# Reading an antibody interface on a DNA-binding protein

The antibody Fv covered a surface of its target, a DNA-binding protein, made up of helices, strands and loops. Arginines lay there alongside nonpolar proline, alanine and valine side chains.

Target sequence: MSAKSSLTFAPRLLPAPQAAAYLGVSATTLRGLPIPRKVLGGKRLYDRLELEAYADSLSTEGEVKANSCDGAFGIT

Starting Fv: VH: EVQLVQSGAEVKKPGASVKVSCKASGYTFTSYSMHWVRQAPGQGLEWIGGIIPDIDLTIYRRKFQGRVTMTADTSTSTVYMELSSLRSEDTAVYYCARKTRDYLDYWGQGTLVTVSS VL: DVQVTQSPSSLSASVGDRVTITCRSSQSLTDDEGYNALSWYLHKPGKAPQLLIYEASNRASGVPDRFSGSGSGTDFTLTISSLQPEDFATYYCMQAFTTPFTFGQGTKVEIK

The predicted pose of the binder on its target:
């Protein structure tokens, strides 16, 4: 049963199962990542903005940065 | 083969600053936070603070706030801790330690910092 | 800040003895997922601290079977089932439930 007249929005603070799902990993994997937690009433919650900052920091498979100087040996 | 190798011992006068380095190898540097812990002579272990590489996030124990700065250089896999306005009670062995989950699994060899007149 | 207090502060024991060290926290270190943010370290003079036990009860890689940890909530125990000569050291518990991370004051174990 849905809330009658509530505004629906994405949660800012996520418990570990939802934070892990947000990143597409297990909760055990999430606990090993360097992502800070917030403590609220004895709970350790993840800030969605910190999850997004972590995801933004990850390398893209096959990423190669061009050299701005020259391409004397091919692709730069 | 995880290794944390720290810079050598330092002797400083009161009021000076010291910058200790911790070079990491054998793991993906950006996948872990790095923390600093010290032990003054005859005392227990004291957590100073930590840094999460790549997201520019530092957390310092309040007694060190304003005197400590932690930075990371991802190109060299090195973390630095700078402590300013040194006092004699800052004489200690300073350790870097890698954190995973809720524990410190690998530690550097320690750097003795001596503050004397 | 979360305080953790170790008992005893020091002890003397013989090789082969069972040694028990306790760590008590000013608040629960068990999170809503059931994990205990409490770890144990061994520290010898002139050497780096060494992780022994993580998450209250898990032995770190390479740590001998004689070391075990137990407990949850606010009360935690490190046990050395049969003390060996190389176990002379100071032992620390650490909480990492919340910052600032805090260590117990240490337990110095001396072997007769």

All structures and changes in binding described here were computed, not measured. Antibody residues carry H: (heavy) or L: (light), target residues have no prefix, and numbering is sequential along each chain. Each variant was built on the baseline, the best design up to that point.

## 1. H:Tyr32His and L:Phe97Tyr

H:Tyr32His with L:Phe97Tyr was predicted to leave the Fv binding far less tightly. H:Tyr32 had grazed Pro34, while L:Phe97 in CDR-L3 had rested against Val39, Gly42 and Arg44. Both rings became more polar, but no reliable pose emerged to explain the loss. The starting design remained the baseline.

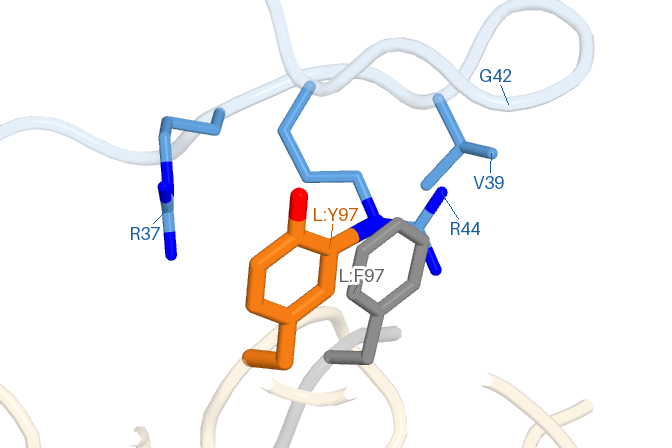
L:Phe97Tyr is shown with the old side chain gray, the new one orange, and target Arg37, Val39, Gly42 and Arg44 blue. Throughout, dashed lines are the polar contacts of just the one model drawn; some don't hold up in repeat predictions, and the text doesn't count them.

## 2. H:Arg101Pro and L:Glu33Tyr

Owing to H:Arg101Pro and L:Glu33Tyr, the modelled complex weakened greatly. H:Arg101 had lain against Arg31 despite their like charges, and L:Glu33 against Ala16. The variant could not be placed with confidence; proline may have distorted CDR-H3, and tyrosine removed a negative charge facing a basic surface.

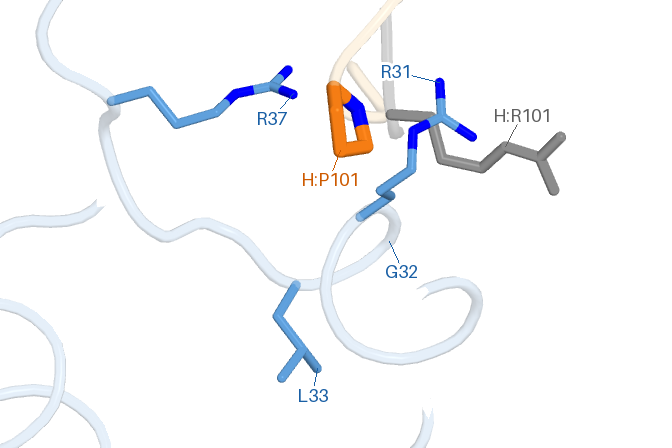
H:Arg101Pro is overlaid on the baseline pose near Arg31, Gly32, Leu33 and Arg37.

## 3. H:Ile52Ala and L:Glu33Tyr

For the H:Ile52Ala and L:Glu33Tyr variant, expected binding was much weaker than the baseline's. H:Ile52 in CDR-H2 had covered Pro34 and Pro36, nonpolar rings that alanine would reach less easily. With the pose uncertain and the Ala16 contact also mutated, neither change could be blamed alone.

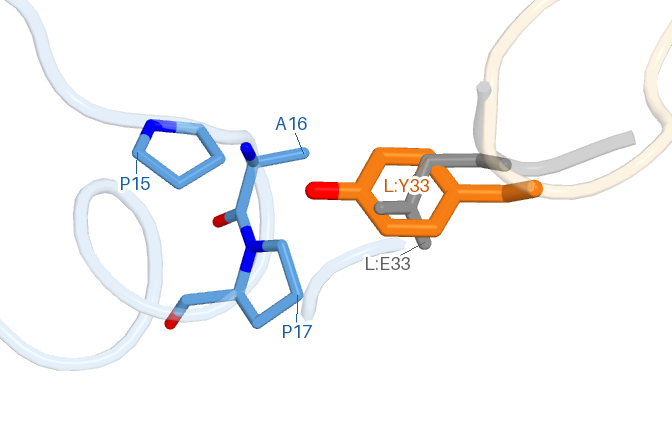
L:Glu33Tyr is overlaid on the baseline pose beside Pro15, Ala16 and Pro17.

## 4. H:Arg101Ser and L:Tyr35Asn

The predicted interface after H:Arg101Ser and L:Tyr35Asn was far less stable. Both original side chains had pressed against Arg31. Their shorter replacements plausibly left it poorly covered, although no dependable structure showed this.

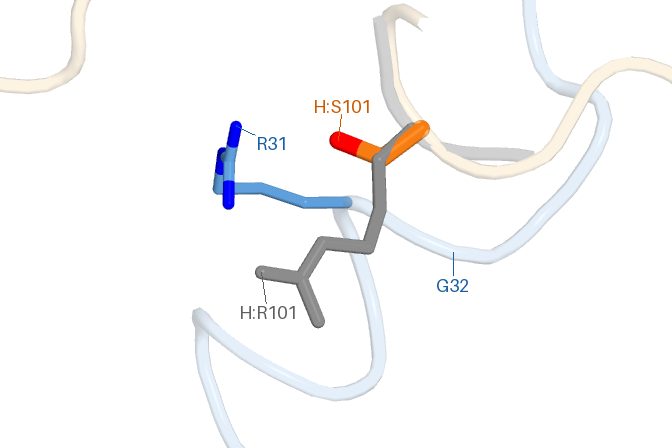
H:Arg101Ser is superimposed on the baseline pose with Arg31 and Gly32.

## 5. H:Tyr32Trp and L:Tyr35Asp

By prediction, H:Tyr32Trp and L:Tyr35Asp left the Fv bound much more loosely. One added bulk near Pro34, and the other replaced a ring lying on Arg31 with a short acid. The new contacts were unresolved, but a complementary charge may have been a poor substitute for aromatic packing.

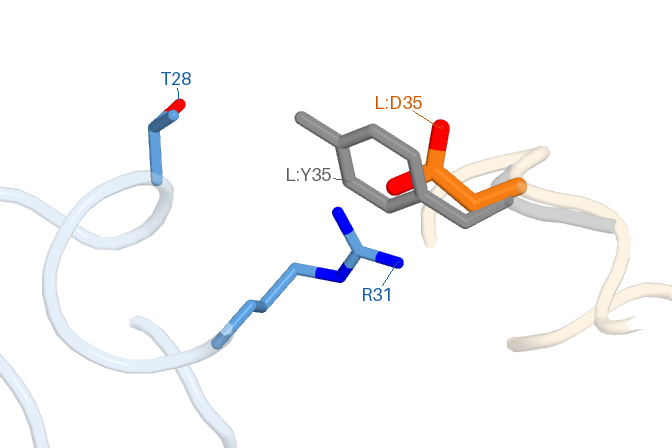
L:Tyr35Asp is overlaid on the baseline pose near Thr28 and Arg31.

## 6. H:Ser31Lys and H:Arg101Tyr

With H:Ser31Lys and H:Arg101Tyr, the computed complex weakened. H:Ser31 had only brushed Gly32 and Pro34. Tyrosine removed the like charge beside Arg31 while lysine added a positive charge in CDR-H1, and the pose was too uncertain to explain the balance.

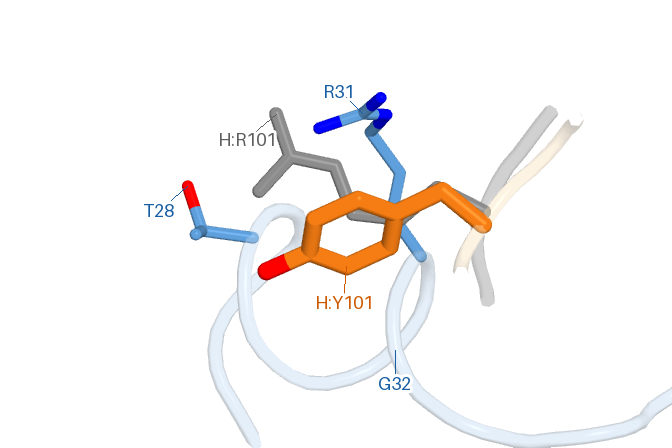
H:Arg101Tyr appears with Thr28, Arg31 and Gly32.

## 7. H:Ser31Gly and L:Thr98Leu

For H:Ser31Gly with L:Thr98Leu, binding was expected to fall below the baseline's. Both positions were peripheral, H:Ser31 by Gly32 and Pro34, and L:Thr98 by Val39. These faint contacts did not explain the loss, and the variant had no trustworthy pose.

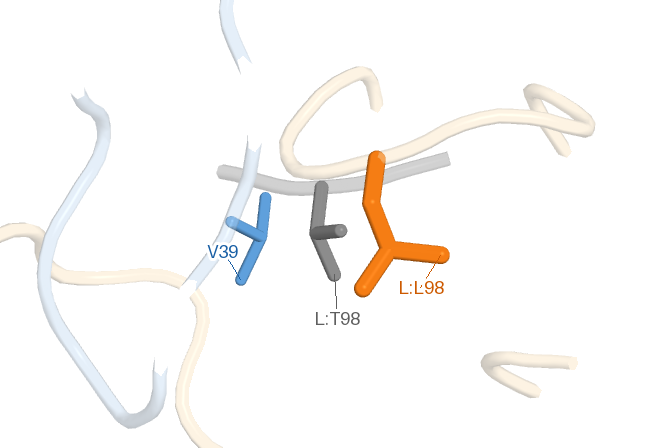
L:Thr98Leu appears beside Val39.

## 8. H:Arg101Leu and L:Asp31Phe

After H:Arg101Leu and L:Asp31Phe, the modelled interface was much less stable. L:Asp31 in CDR-L1 had nestled against Arg44 in a salt bridge, which phenylalanine could not form. That loss plausibly contributed, though the partner of Arg31 changed too and the new arrangement was unclear.

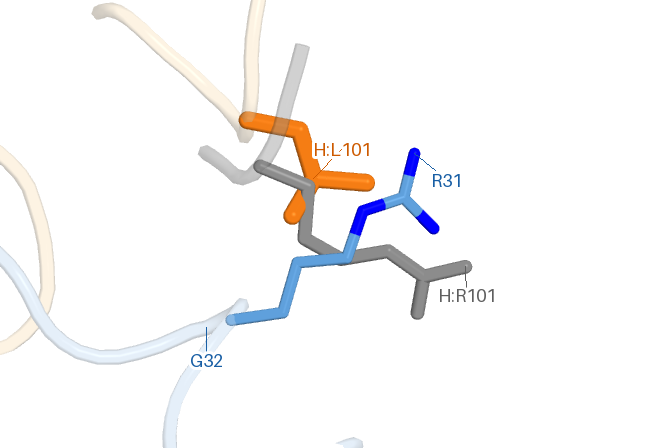
H:Arg101Leu is drawn with Arg31 and Gly32.

## 9. H:Arg101Tyr and L:Glu33Phe

H:Arg101Tyr and L:Glu33Phe were predicted to loosen binding greatly. Rings replaced the charged side chains that had met Arg31 and Ala16, and no convincing pose resulted. Flexible, polar side chains may have fitted these sites better.

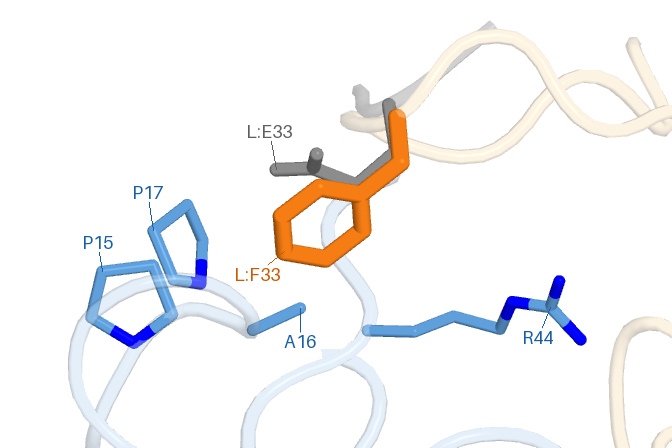
L:Glu33Phe is overlaid on the baseline pose with Pro15, Ala16, Pro17 and Arg44.

## 10. H:Arg101Gln and L:Phe97Met

Owing to H:Arg101Gln and L:Phe97Met, the predicted complex weakened sharply. Glutamine removed the like charge by Arg31, while methionine gave up the flat ring against Val39, Gly42 and Arg44. Lost packing may have outweighed any relief of repulsion, but the geometry was undetermined.

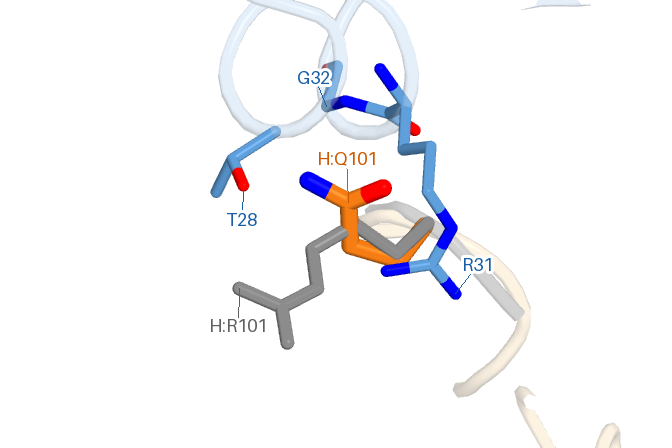
H:Arg101Gln is superimposed on the baseline pose near Thr28, Arg31 and Gly32.

## 11. H:Leu57Lys and L:Phe101Tyr

For the H:Leu57Lys and L:Phe101Tyr variant, expected binding was stronger than the baseline's. Lysine kept leucine's contact with Pro36 and reached Glu50 to form a salt bridge, its hydrocarbon stem and charged tip suiting these different neighbours. Elsewhere, L:Asp32 gained a hydrogen bond to the Arg44 backbone. Neither ring at L:101 touched the target steadily, so lysine was the likelier contributor, though it was not tested alone. Both mutations entered the baseline.

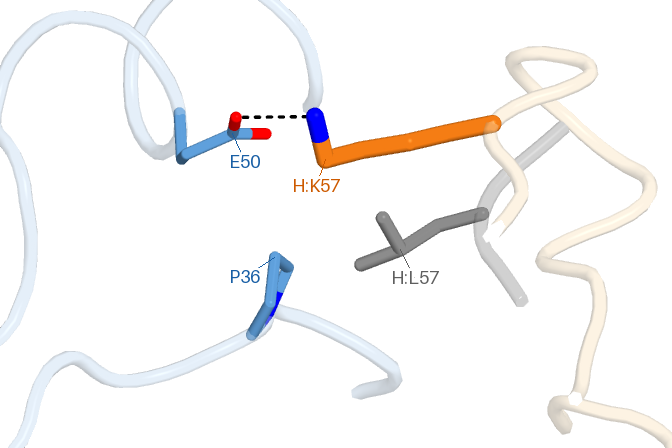
H:Leu57Lys appears with Pro36 and Glu50.

## 12. H:Ser31Glu and L:Thr98Phe

The computed interface after H:Ser31Glu and L:Thr98Phe was less stable. Glutamate, like serine, only skimmed Gly32 and Pro34. Phenylalanine made fuller contact with Val39, but L:Asp32 lost its hydrogen bond to the Arg44 backbone. The added packing apparently did not repay the pair's costs.

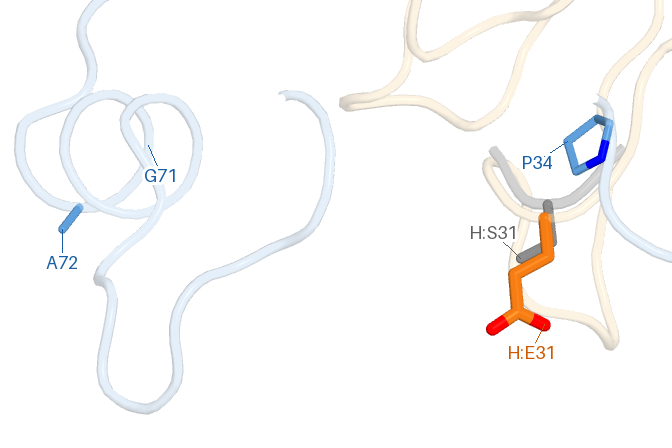
H:Ser31Glu is drawn with Pro34, Gly71 and Ala72.

## 13. H:Ser31Leu and L:Phe97Glu

In the prediction, H:Ser31Leu and L:Phe97Glu left the Fv binding far less tightly. Leucine replaced a marginal serine, while glutamate removed the ring spanning Val39, Gly42 and Arg44. No reliable pose was found, but a carboxylate was plausibly a poor partner for valine, even with arginine nearby.

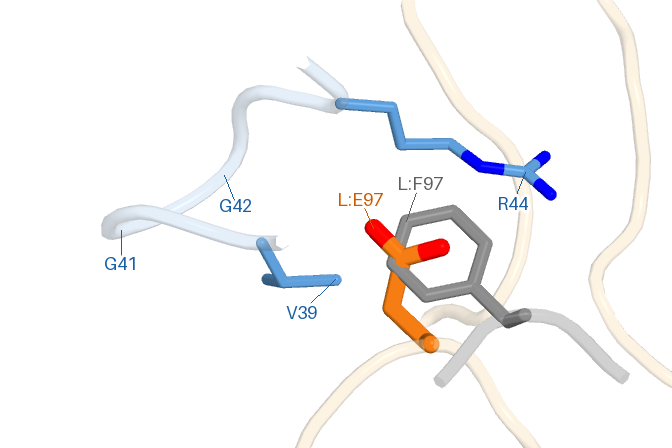
L:Phe97Glu appears with Val39, Gly41, Gly42 and Arg44.

## 14. H:Thr30Ser and L:Glu33Phe

With H:Thr30Ser and L:Glu33Phe, the modelled complex weakened. H:30 stayed at the fringe of Pro34, while phenylalanine extended the Ala16 contact to Pro17, Ala27 and Arg31. However, L:Asp31 lost its packing against Arg44, and L:Asp32 lost its hold on Lys43 and the Arg44 backbone. L:Phe97 gained a backbone hydrogen bond to Arg44, but H:Lys99 approached the like-charged Arg37. The ring's contacts seemed to come at its neighbours' expense.

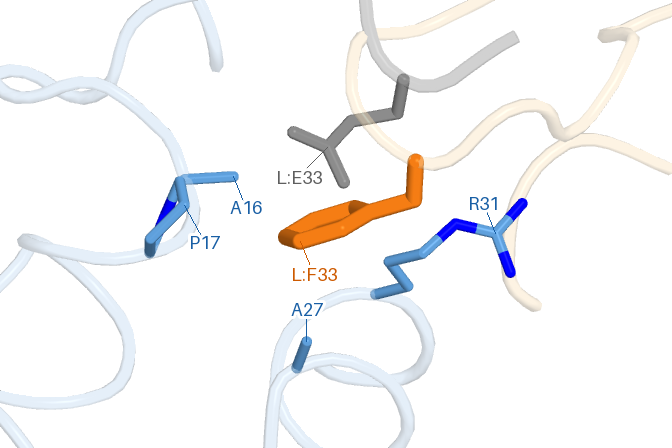
L:Glu33Phe is shown with Ala16, Pro17, Ala27 and Arg31.

## 15. H:Thr100Gln and L:Thr98Asn

For H:Thr100Gln with L:Thr98Asn, expected binding was on par with the baseline's. Glutamine still only grazed Gly32, while asparagine sat more fully against Val39 than threonine had. Closer contact there again brought no net gain, and the baseline was retained.

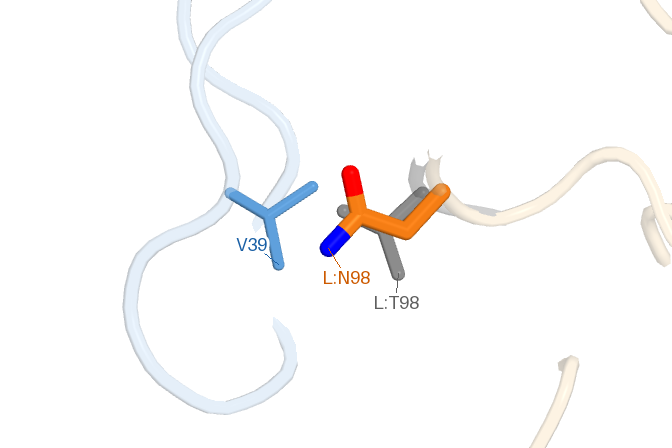
L:Thr98Asn is drawn beside Val39.

## 16. H:Lys57Leu and L:Phe97Ala

After H:Lys57Leu and L:Phe97Ala, the predicted interface was far less stable. Leucine could not bridge to Glu50, and alanine lacked the ring that had covered Val39, Gly42 and Arg44. Both losses probably mattered, though the variant's placement was uncertain.

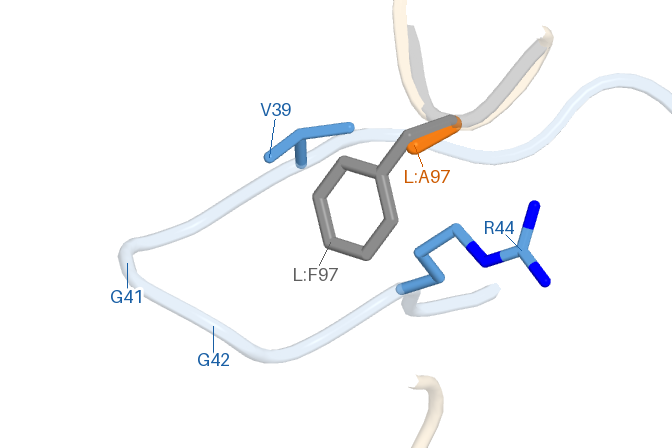
L:Phe97Ala is overlaid on the baseline pose with Val39, Gly41, Gly42 and Arg44.

## 17. H:Asp54Ser and L:Phe97Tyr

H:Asp54Ser and L:Phe97Tyr were predicted to leave the Fv binding more tightly. Tyrosine kept a ring against Val39 and Arg44, hydrogen-bonded to the Gly42 backbone, and made a backbone hydrogen bond to Arg44. L:Glu33 also gained a salt bridge with Arg31. Serine traded aspartate's hydrogen bond to Ser57 for light contact with Pro34, Tyr54 and Ser57.

The tyrosine hydroxyl plausibly suited the accessible backbone of a glycine loop. Yet the same mutation had fared badly in variant 1, with another partner and baseline, so any benefit appeared to depend on context. Both mutations were carried forward.

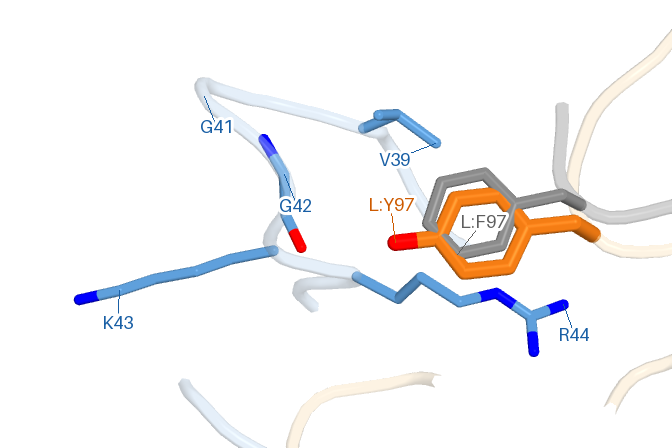
L:Phe97Tyr appears with Val39, Gly41, Gly42, Lys43 and Arg44.

## 18. H:Tyr32His and H:Ser54Ala

With H:Tyr32His and H:Ser54Ala, the modelled complex stayed about as strong as before. Histidine still brushed Pro34, and alanine skimmed Pro34 and Ser57. H:Ile55 gained contact with Tyr54, while H:Asp102, L:Asp31 and L:Glu33 lost their salt bridges to Arg31. The contacts did not explain why this cost so little. The baseline was unchanged.

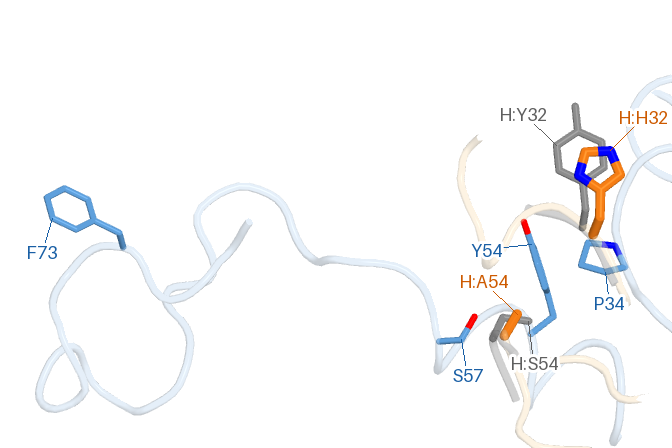
H:Ser54Ala and H:Tyr32His are shown with Pro34, Tyr54, Ser57 and Phe73.

## The resulting design and the target's preferences

Variant 17 was the best overall, carrying H:Asp54Ser, H:Leu57Lys, L:Phe97Tyr and L:Phe101Tyr. Its predicted binding was far better than the starting design's, and its interface was modelled with moderate confidence.

Final Fv: VH: EVQLVQSGAEVKKPGASVKVSCKASGYTFTSYSMHWVRQAPGQGLEWIGGIIPSIDKTIYRRKFQGRVTMTADTSTSTVYMELSSLRSEDTAVYYCARKTRDYLDYWGQGTLVTVSS VL: DVQVTQSPSSLSASVGDRVTITCRSSQSLTDDEGYNALSWYLHKPGKAPQLLIYEASNRASGVPDRFSGSGSGTDFTLTISSLQPEDFATYYCMQAYTTPYTFGQGTKVEIK

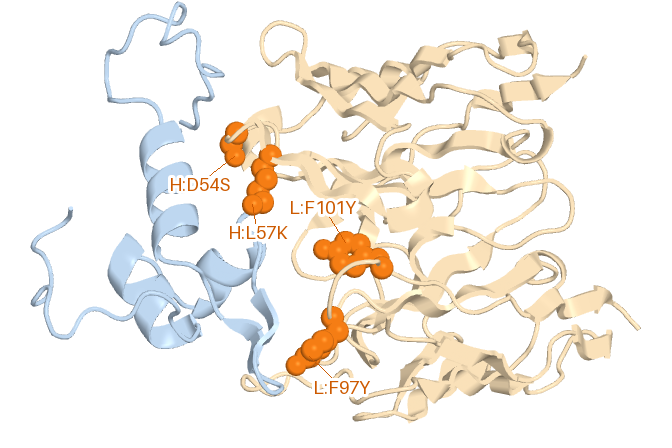
The whole final complex shows the target in pale blue, the binder in pale orange, and side chains that differ from the start as orange spheres.

The predictions favored acidic side chains facing the target's arginines: H:Asp102 at Arg31, Arg37 and Arg44, L:Asp31 at Arg31 and Arg44, and L:Glu33 and L:Glu55 at Arg31. Packing surrounded these charges, with L:Tyr35 and H:Arg101 against Arg31, H:Ile52 over Pro34 and Pro36, and H:Ile55 on Ala53. The preferred design also combined packing and polar bonding within single residues, using lysine at H:57 for Pro36 and Glu50, and tyrosine at L:97 for Val39, Gly42 and Arg44.

Because mutations came in pairs, the warnings remained inferences. The predictions disfavored removing the rings at L:35 or L:97, shortening H:Ile52, and putting aromatics in place of L:Asp31 or L:Glu33. Every variant that replaced H:Ser31 or H:Arg101 also lost ground, so neither a faint contact nor an apparent charge clash was enough to mark a residue as dispensable.